The target is an orphan protein from Pseudoalteromonas tunicata.

Target sequence: MKMKKLTIAVITSIATMATLSVNAASFEATNNSLETNLCMVAATGDTSQFYRTLRQQQREIRDVAKSVHCNGVSIAKFAKEHGATQIAKKLARFQ

Starting nanobody (VHH), numbered sequentially along the chain: QVQLQESGGGLEQAGDSLRLSCAASGLTSDTIVLGWFRQAPGKEREFVAYILVRGGGTYYTNSVKGRFTISRDNAKNTVYLQMNSLKPEDTAVYYCARSRSVFNLYSPGGYDYWGQGTQVTVSS

Backbone model:
């Protein structure tokens, strides 16, 4: 879920409307950070850390394999491109 | 404050080798990627290579694969670009850049800090 259009600017007055302003920008930044972390750990090839990261984010490997993209490709392909072949295989089982 | 400083550019002949350095200071713990871009005269800045700061995974644009190597000094925040078998089409200003994400890594828009650039000129 990506909502990048929220700014603090004029839209704060929409605060009103602006139930909008703060949460949307913060939410997108948080999601990008979490997905970046999954992508990075997957690319390291450290299987223990990868599963630990899944637990910390309360994510299932099946969901991550299907929904998380790194640099425009699936997290499985991203891991493979960086030599993390075992993690890539585990993710590829779920496509 | 993040600062990136490239060095090592110069004039080379086709077939020669050159090593660029990027000294990084003030990198924060949320740094994910260090990369090299280049800009030839009259062209847009284009992706060359990146290295993931954790795990050291690398990726290269097709035209430099097998000729260029990106690496990082474990003891320093310094990134290198070893450029072998230089060609005239490698002539450009080379820029070092930092990203805090894995999104848009082939595009300048994916990077939030940049060095000043170092000129590499390769004559035939």
């Amino acid at each position: 879920m990506k909502m990048k259009k929220l700014t603090i600017a004029v839209i704060t007055s929409i605060a009103t409307m602006a139930t909008l302003s703060v949460n949307a920008a913060s939410f997108e930044a948080t999601n990008n950070s979490l997905e970046t972390n999954l992508c990075m750990v997957a690319a390291t090839g450290d299987t223990s850390q990868f599963y630990r990261t899944l637990r910390q984010q309360q994510r299932e490997i099946r969901d991550v394999a299907k929904s998380v993209h790194c640099n425009g490709v699936s997290i499985a392909k991203f891991a493979k491109e960086h030599g993390a072949t075992q993690i890539a295989k585990k993710l590829a089982r779920f496509q | 404050q993040v600062q990136l400083q490239e060095s090592g550019g110069g004039l080379e002949q086709a077939g020669d080798s050159l090593r660029l350095s990027c000294a990084a200071s003030g990198l924060t713990s949320d740094t994910i990627v260090l990369g090299w871009f280049r800009q030839a005269p009259g062209k847009e800045r284009e992706f060359v290579a990146y290295i993931l700061v954790r795990g050291g995974g690398t990726y290269y644009t097709n035209s430099v694969k097998g000729r260029f190597t990106i690496s990082r000094d474990n003891a320093k925040n310094t990134v290198y670009l070893q450029m072998n078998s230089l060609k005239p089409e490698d002539t450009a200003v080379y820029y070092c850049a930092r990203s805090r994400s894995v999104f848009n890594l082939y595009s300048p828009g994916g990077y939030d800090y940049w060095g000043q650039g170092t000129q590499v000129t390769v004559s035939s």

All structures and effects described here come from computation, and none has been measured in an experiment.

The first step combines R54F in CDR2 with Y106R in CDR3, and is predicted to weaken binding sharply relative to the starting design. The binder's Arg54 hydrogen-bonds to target Asn37 and lies against Met40, while its Tyr106 rests on target Asn71 and hydrogen-bonds to it. Phenylalanine has no polar group to offer, and arginine replaces a flat ring with a flexible, charged chain. The variant cannot be placed reliably on the target, and either edit could be responsible.

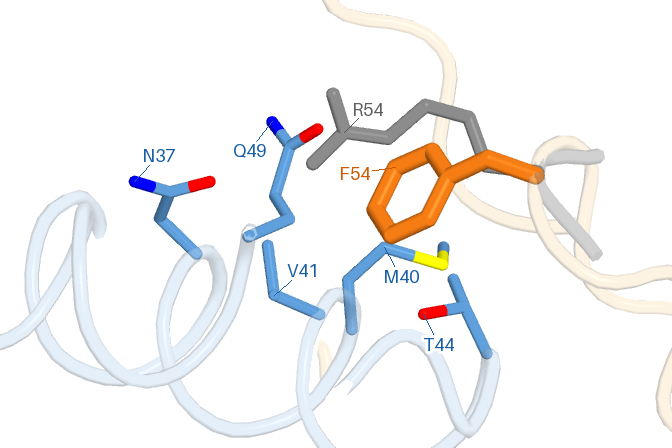
R54F near target Asn37 and Met40, with the variant overlaid on the earlier pose, the old side chain in gray, the new one in orange and target residues in blue. In every panel, a dashed line is a polar contact in that particular model; the description keeps to bonds found in a majority of the models.

Pairing G55L in CDR2 with V102I in CDR3 brings a large predicted loss. In the starting design, binder Gly55 only grazes target Thr44. Binder Val102 sits among target Thr36, Cys39, Cys70 and Phe78 and makes a backbone-to-backbone hydrogen bond with Asn71. Both edits add bulk, and replacing a glycine can also restrict a loop's shape. With no dependable model of the complex, their effects cannot be separated.

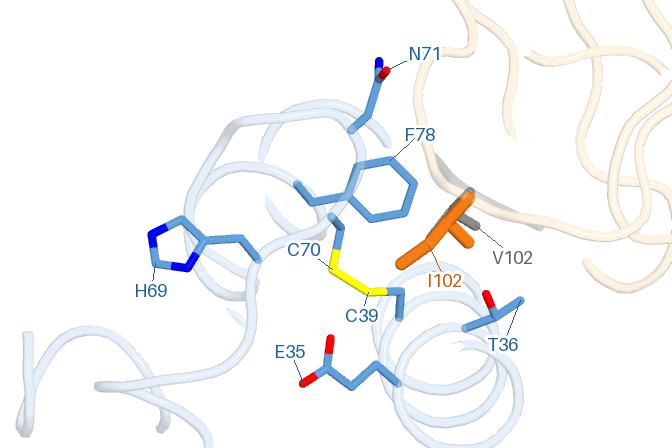
V102I overlaid on the earlier pose, among target Thr36, Cys39, Cys70, Asn71 and Phe78.

With Y50H and L52D, both in CDR2, predicted binding is much weaker. The binder's Tyr50 touches target His82 and hydrogen-bonds to it, and its Leu52 nestles against target Met40, Phe78 and His82. No convincing binding arrangement emerges for the variant. Aspartate would put a charge on a largely hydrophobic patch, a plausible cause, although the shorter histidine may also fail to reach the tyrosine's partner.

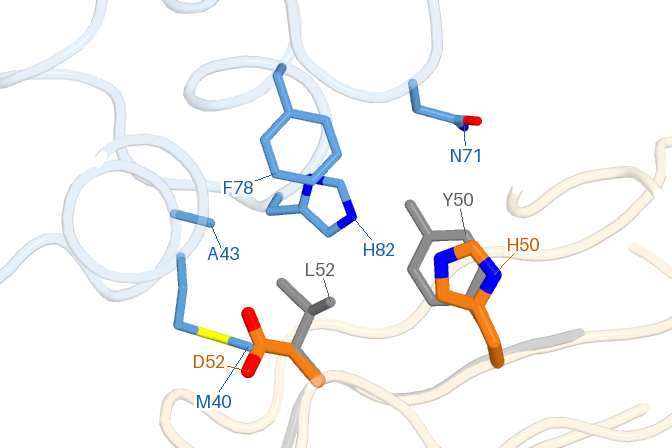
L52D and Y50H overlaid on the earlier pose, near target Met40, Phe78 and His82.

The neighboring CDR3 edits V102I and F103N are predicted to strengthen binding. Binder Ile102 keeps the valine's contacts with target Thr36, Cys39 and Phe78 and its backbone bond to Asn71, though not the contact with Cys70. Binder Phe103 leaned on target Asn32, whereas the new Asn103 hydrogen-bonds to the backbone of target Asn71. The binder's Asn104 gains a backbone hydrogen bond to Asn71 too, while its Leu52 loses touch with His82.

Better anchoring of CDR3 on this target loop may explain the gain, and both edits are carried forward. Since isoleucine is accommodated here, G55L becomes the likelier cause of the earlier loss with V102I.

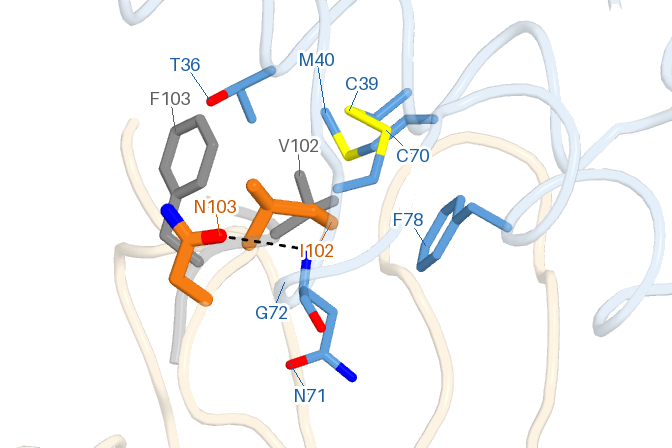
V102I and F103N beside target Thr36, Cys39, Cys70, Asn71 and Phe78.

I102Q, made on this new best design so far, is predicted to diminish binding greatly. The binder's isoleucine fits against target Thr36, Cys39 and Phe78, a mostly nonpolar surface that probably offers little to glutamine's amide. The position of the variant on the target is uncertain, but this edit comes alone, so the loss can be traced to position 102.

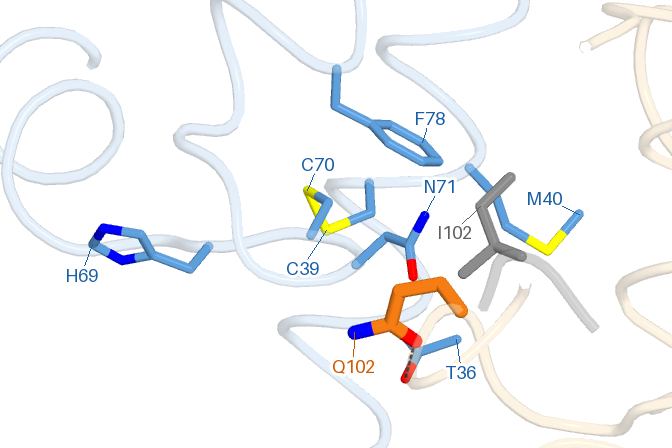
I102Q among target Thr36, Cys39, Cys70 and Phe78.

A large predicted loss follows from Y50F together with R54H. Phenylalanine lacks the hydroxyl with which binder Tyr50 can hydrogen-bond to target His82. Histidine is shorter and stiffer than binder Arg54, which stretches along target Met40 to bond with Asn37. Both polar contacts are therefore at risk, but the modelled complex is too doubtful to show which matters.

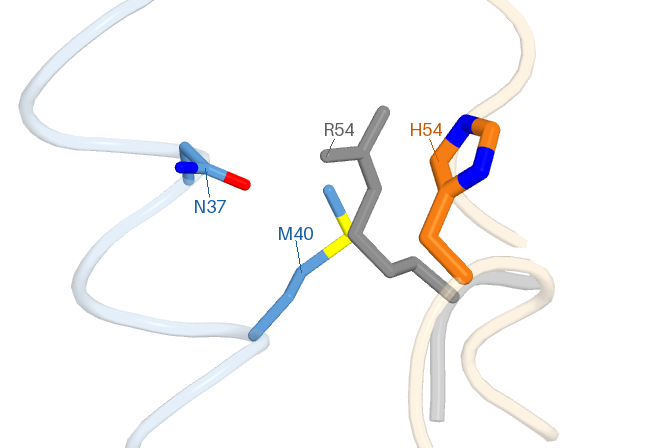
R54H overlaid on the earlier pose, next to target Asn37 and Met40.

The next step, L105Y in CDR3, makes predicted binding far weaker. Binder Leu105 lies against target Asn71 and hydrogen-bonds to it through the backbone. Tyrosine could in principle keep a backbone bond, so the trouble may be that its larger, rigid ring displaces the loop. There is no trustworthy model of the bound variant to confirm this.

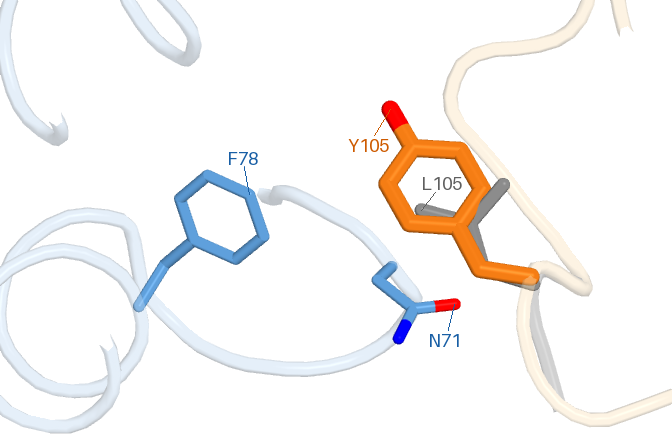
L105Y overlaid on the earlier pose, near target Asn71 and Phe78.

L52Y and T58I, both in CDR2, are predicted to weaken binding considerably. The binder's Leu52 is tucked against target Met40 and Phe78, while its Thr58 just brushes His82. The variant finds no well-defined place on the target. Crowding by tyrosine at the more closely packed position is a reasonable guess, though T58I cannot be excluded.

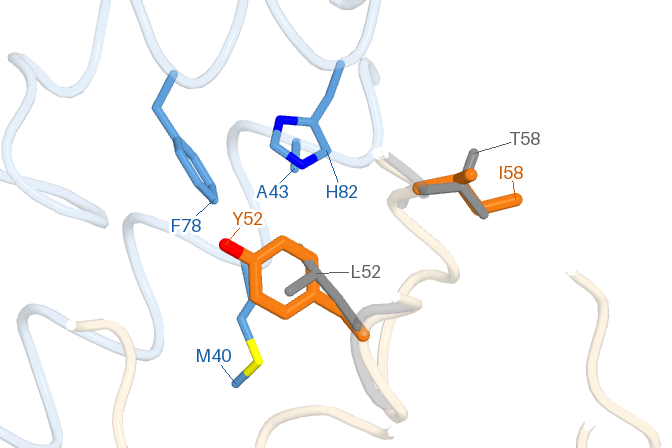
L52Y and T58I overlaid on the earlier pose, near target Met40, Ala43, Phe78 and His82.

N103G on its own gives a large predicted loss. Binder Asn103 hydrogen-bonds to the backbone of target Asn71, and glycine keeps only a faint contact with that residue. The binder's Ile102 picks up contact with target Cys70, but this does not compensate. The missing bond and the extra flexibility of glycine may both loosen CDR3, so the asparagine stays.

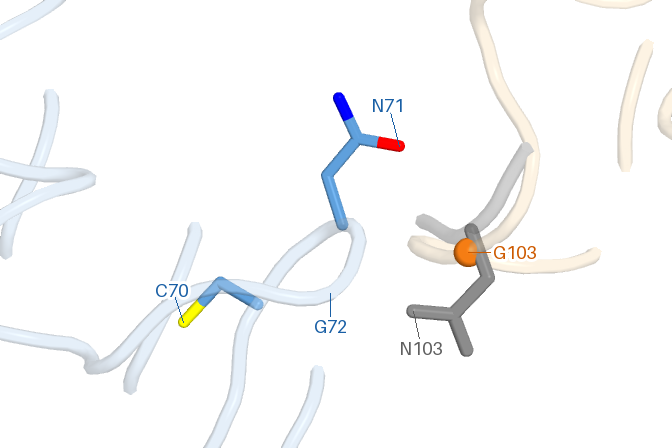
N103G beside target Cys70, Asn71 and Gly72.

R54I leaves predicted binding essentially unchanged. The binder's isoleucine still lies against target Met40 but gives up the arginine's hydrogen bond to Asn37, and binder Ile102 gains contact with target Cys70. This suggests that the bond to Asn37 is dispensable when an aliphatic side chain covers the methionine. The edit is not carried forward.

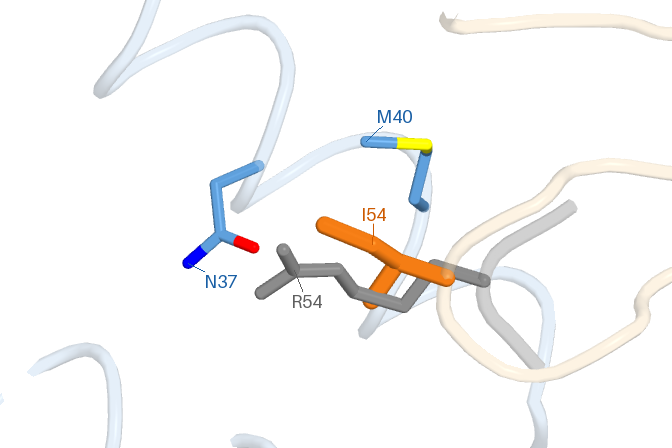
R54I next to target Asn37 and Met40.

At the same position, R54K is predicted to boost binding. Like arginine, the binder's lysine hydrogen-bonds to target Asn37 and runs along Met40, so the contacts do not explain the gain. Its slimmer tip may simply fit more easily. Lys54 becomes part of the best design so far.

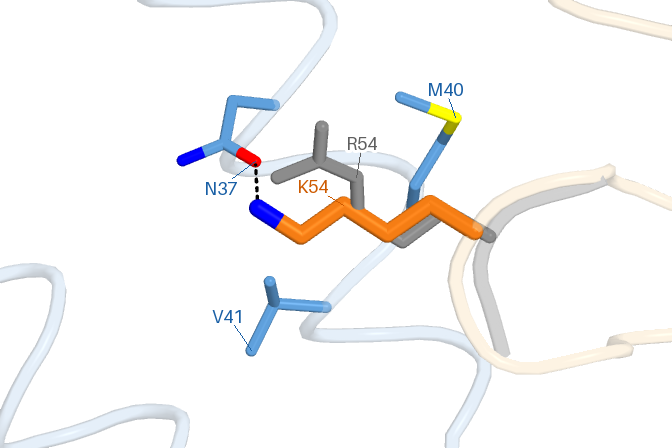
R54K beside target Asn37, Met40 and Val41.

Editing G57S and T58V together in CDR2 produces a predicted gain. Binder Gly57 had only a glancing contact with target His82, whereas Ser57 sits against target Ala43 and hydrogen-bonds to the backbone of Ala43 and Thr44. Binder Val58 skims His82 much as the threonine did, and Ile102 regains contact with target Cys70. A small hydroxyl side chain is well suited to exposed backbone on a helix, so serine is the likelier contributor, although neither edit is tested alone. Both are kept.

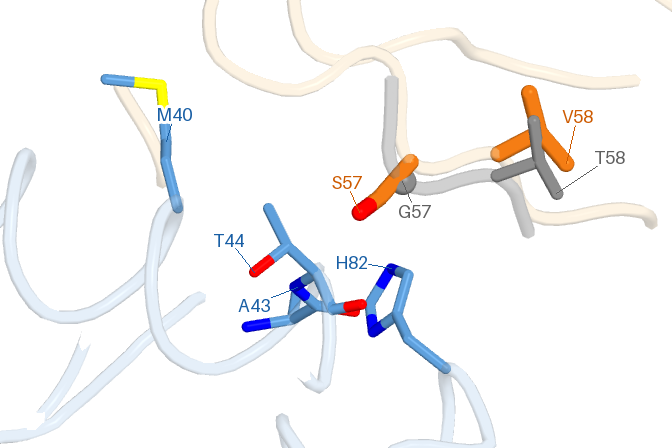
G57S and T58V near target Met40, Ala43, Thr44 and His82.

For I32V in CDR1, predicted binding is about the same as for the best design so far. The binder's Ile32 touches target Thr36 and Met40, and the shorter valine reaches only Thr36. The lost contact appears to matter little, perhaps because binder Leu52 and Lys54 also cover the methionine. Isoleucine is retained.

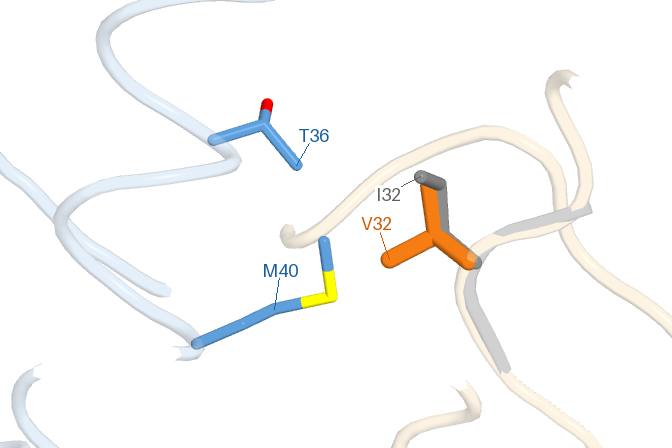
I32V beside target Thr36 and Met40.

I102V, which restores the starting residue, is predicted to diminish binding substantially. The binder's valine holds on to target Thr36 and Cys39 and the backbone bond with Asn71, but loses Cys70 and Phe78, and the binder shifts on the target. In CDR2, Lys54 comes away from target Asn37, and Ser57 loses its bond to the Thr44 backbone while gaining contact with His82. Isoleucine's extra carbon thus seems to help seat the whole binder, at least alongside the other edits now present. Ile102 stays.

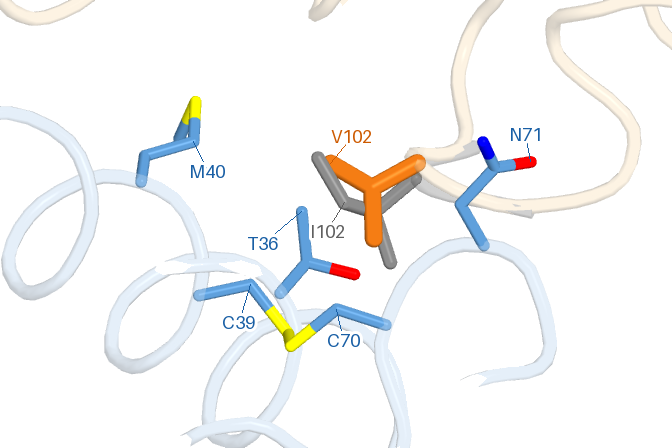
I102V among target Thr36, Cys39, Met40, Cys70 and Asn71, with the previous binder overlaid on the new pose.

With Y106W in CDR3, the predicted loss is large. Binder Tyr106 both rests on target Asn71 and hydrogen-bonds to it, while tryptophan makes only marginal contact with Asn71 and Glu81. The binder's Ile102 also loses target Cys70. The broader ring apparently cannot reproduce the tyrosine's fit or stand in for its hydroxyl.

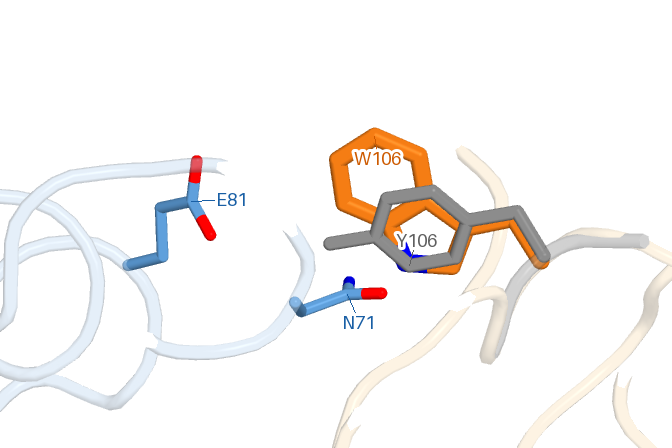
Y106W near target Asn71 and Glu81.

Y106L is predicted to weaken binding, though less severely than tryptophan. The binder's leucine scarcely reaches target Asn71 and has no side-chain group to hydrogen-bond with it. Elsewhere, binder Tyr50 and Ser57 settle against target His82, while Lys54 loses contact with Asn37 and Ile102 with Cys70. Both substitutions suggest that this position benefits from a ring and a hydroxyl together, and Tyr106 is retained.

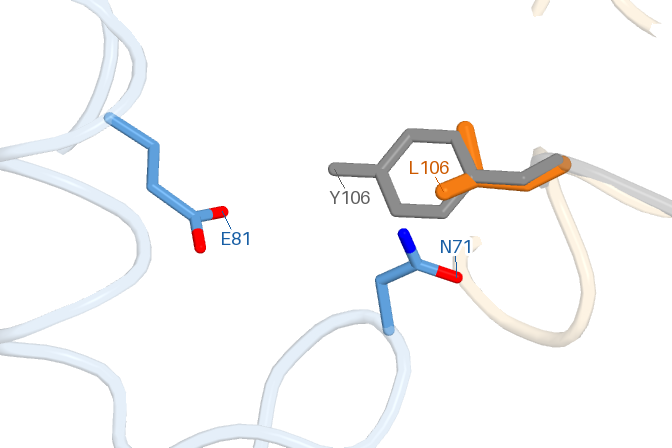
Y106L near target Asn71 and Glu81.

The best design overall carries R54K, G57S, T58V, V102I and F103N. Its interface is modelled with confidence, and its predicted binding is much stronger than that of the starting nanobody.

Final sequence: QVQLQESGGGLEQAGDSLRLSCAASGLTSDTIVLGWFRQAPGKEREFVAYILVKGGSVYYTNSVKGRFTISRDNAKNTVYLQMNSLKPEDTAVYYCARSRSINNLYSPGGYDYWGQGTQVTVSS

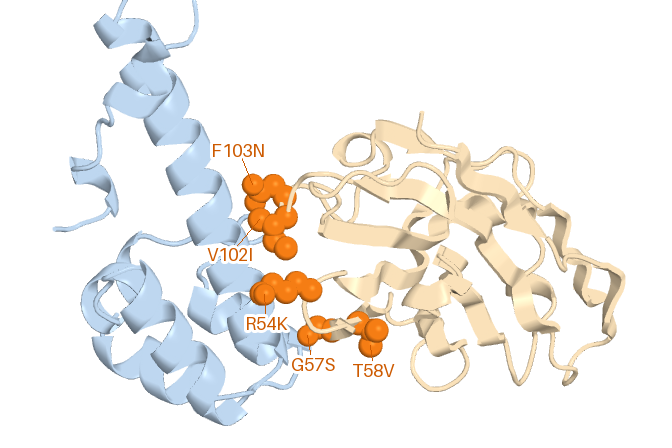
The whole final complex, with the target in pale blue, the binder in pale orange and the side chains that differ from the start as orange spheres.

Against this target, the predictions favor a binder that fills the nonpolar surface around target Cys39, Met40 and Phe78 and ties its CDR3 to the loop at target Asn71. Binder position 102 does both, and isoleucine suits it better than the smaller valine or the polar glutamine. Binder Asn103, Asn104, Leu105 and Tyr106 all hydrogen-bond to Asn71, through side chain or backbone. The predictions favor keeping this stretch intact, and disfavor glycine at 103, tyrosine at 105, and tryptophan or leucine at 106.

In CDR2, the favored design has Leu52 against target Met40 and Phe78, Tyr50 bonded to target His82, and a small polar Ser57, introduced with Val58, at the backbone of target Ala43 and Thr44. Binder Tyr59 adds a contact with target Glu81. Lysine is preferred at binder position 54, where the final model shows it lying against target Asn37 and Met40 without a hydrogen bond. That position also tolerates isoleucine, just as binder position 32 in CDR1 tolerates valine. Replacing binder Tyr50, putting a charge or a large ring at 52, a ring at 54 or bulk at 55 all accompany large predicted losses, but only in paired edits, so these are weaker warnings than those for the single edits in CDR3.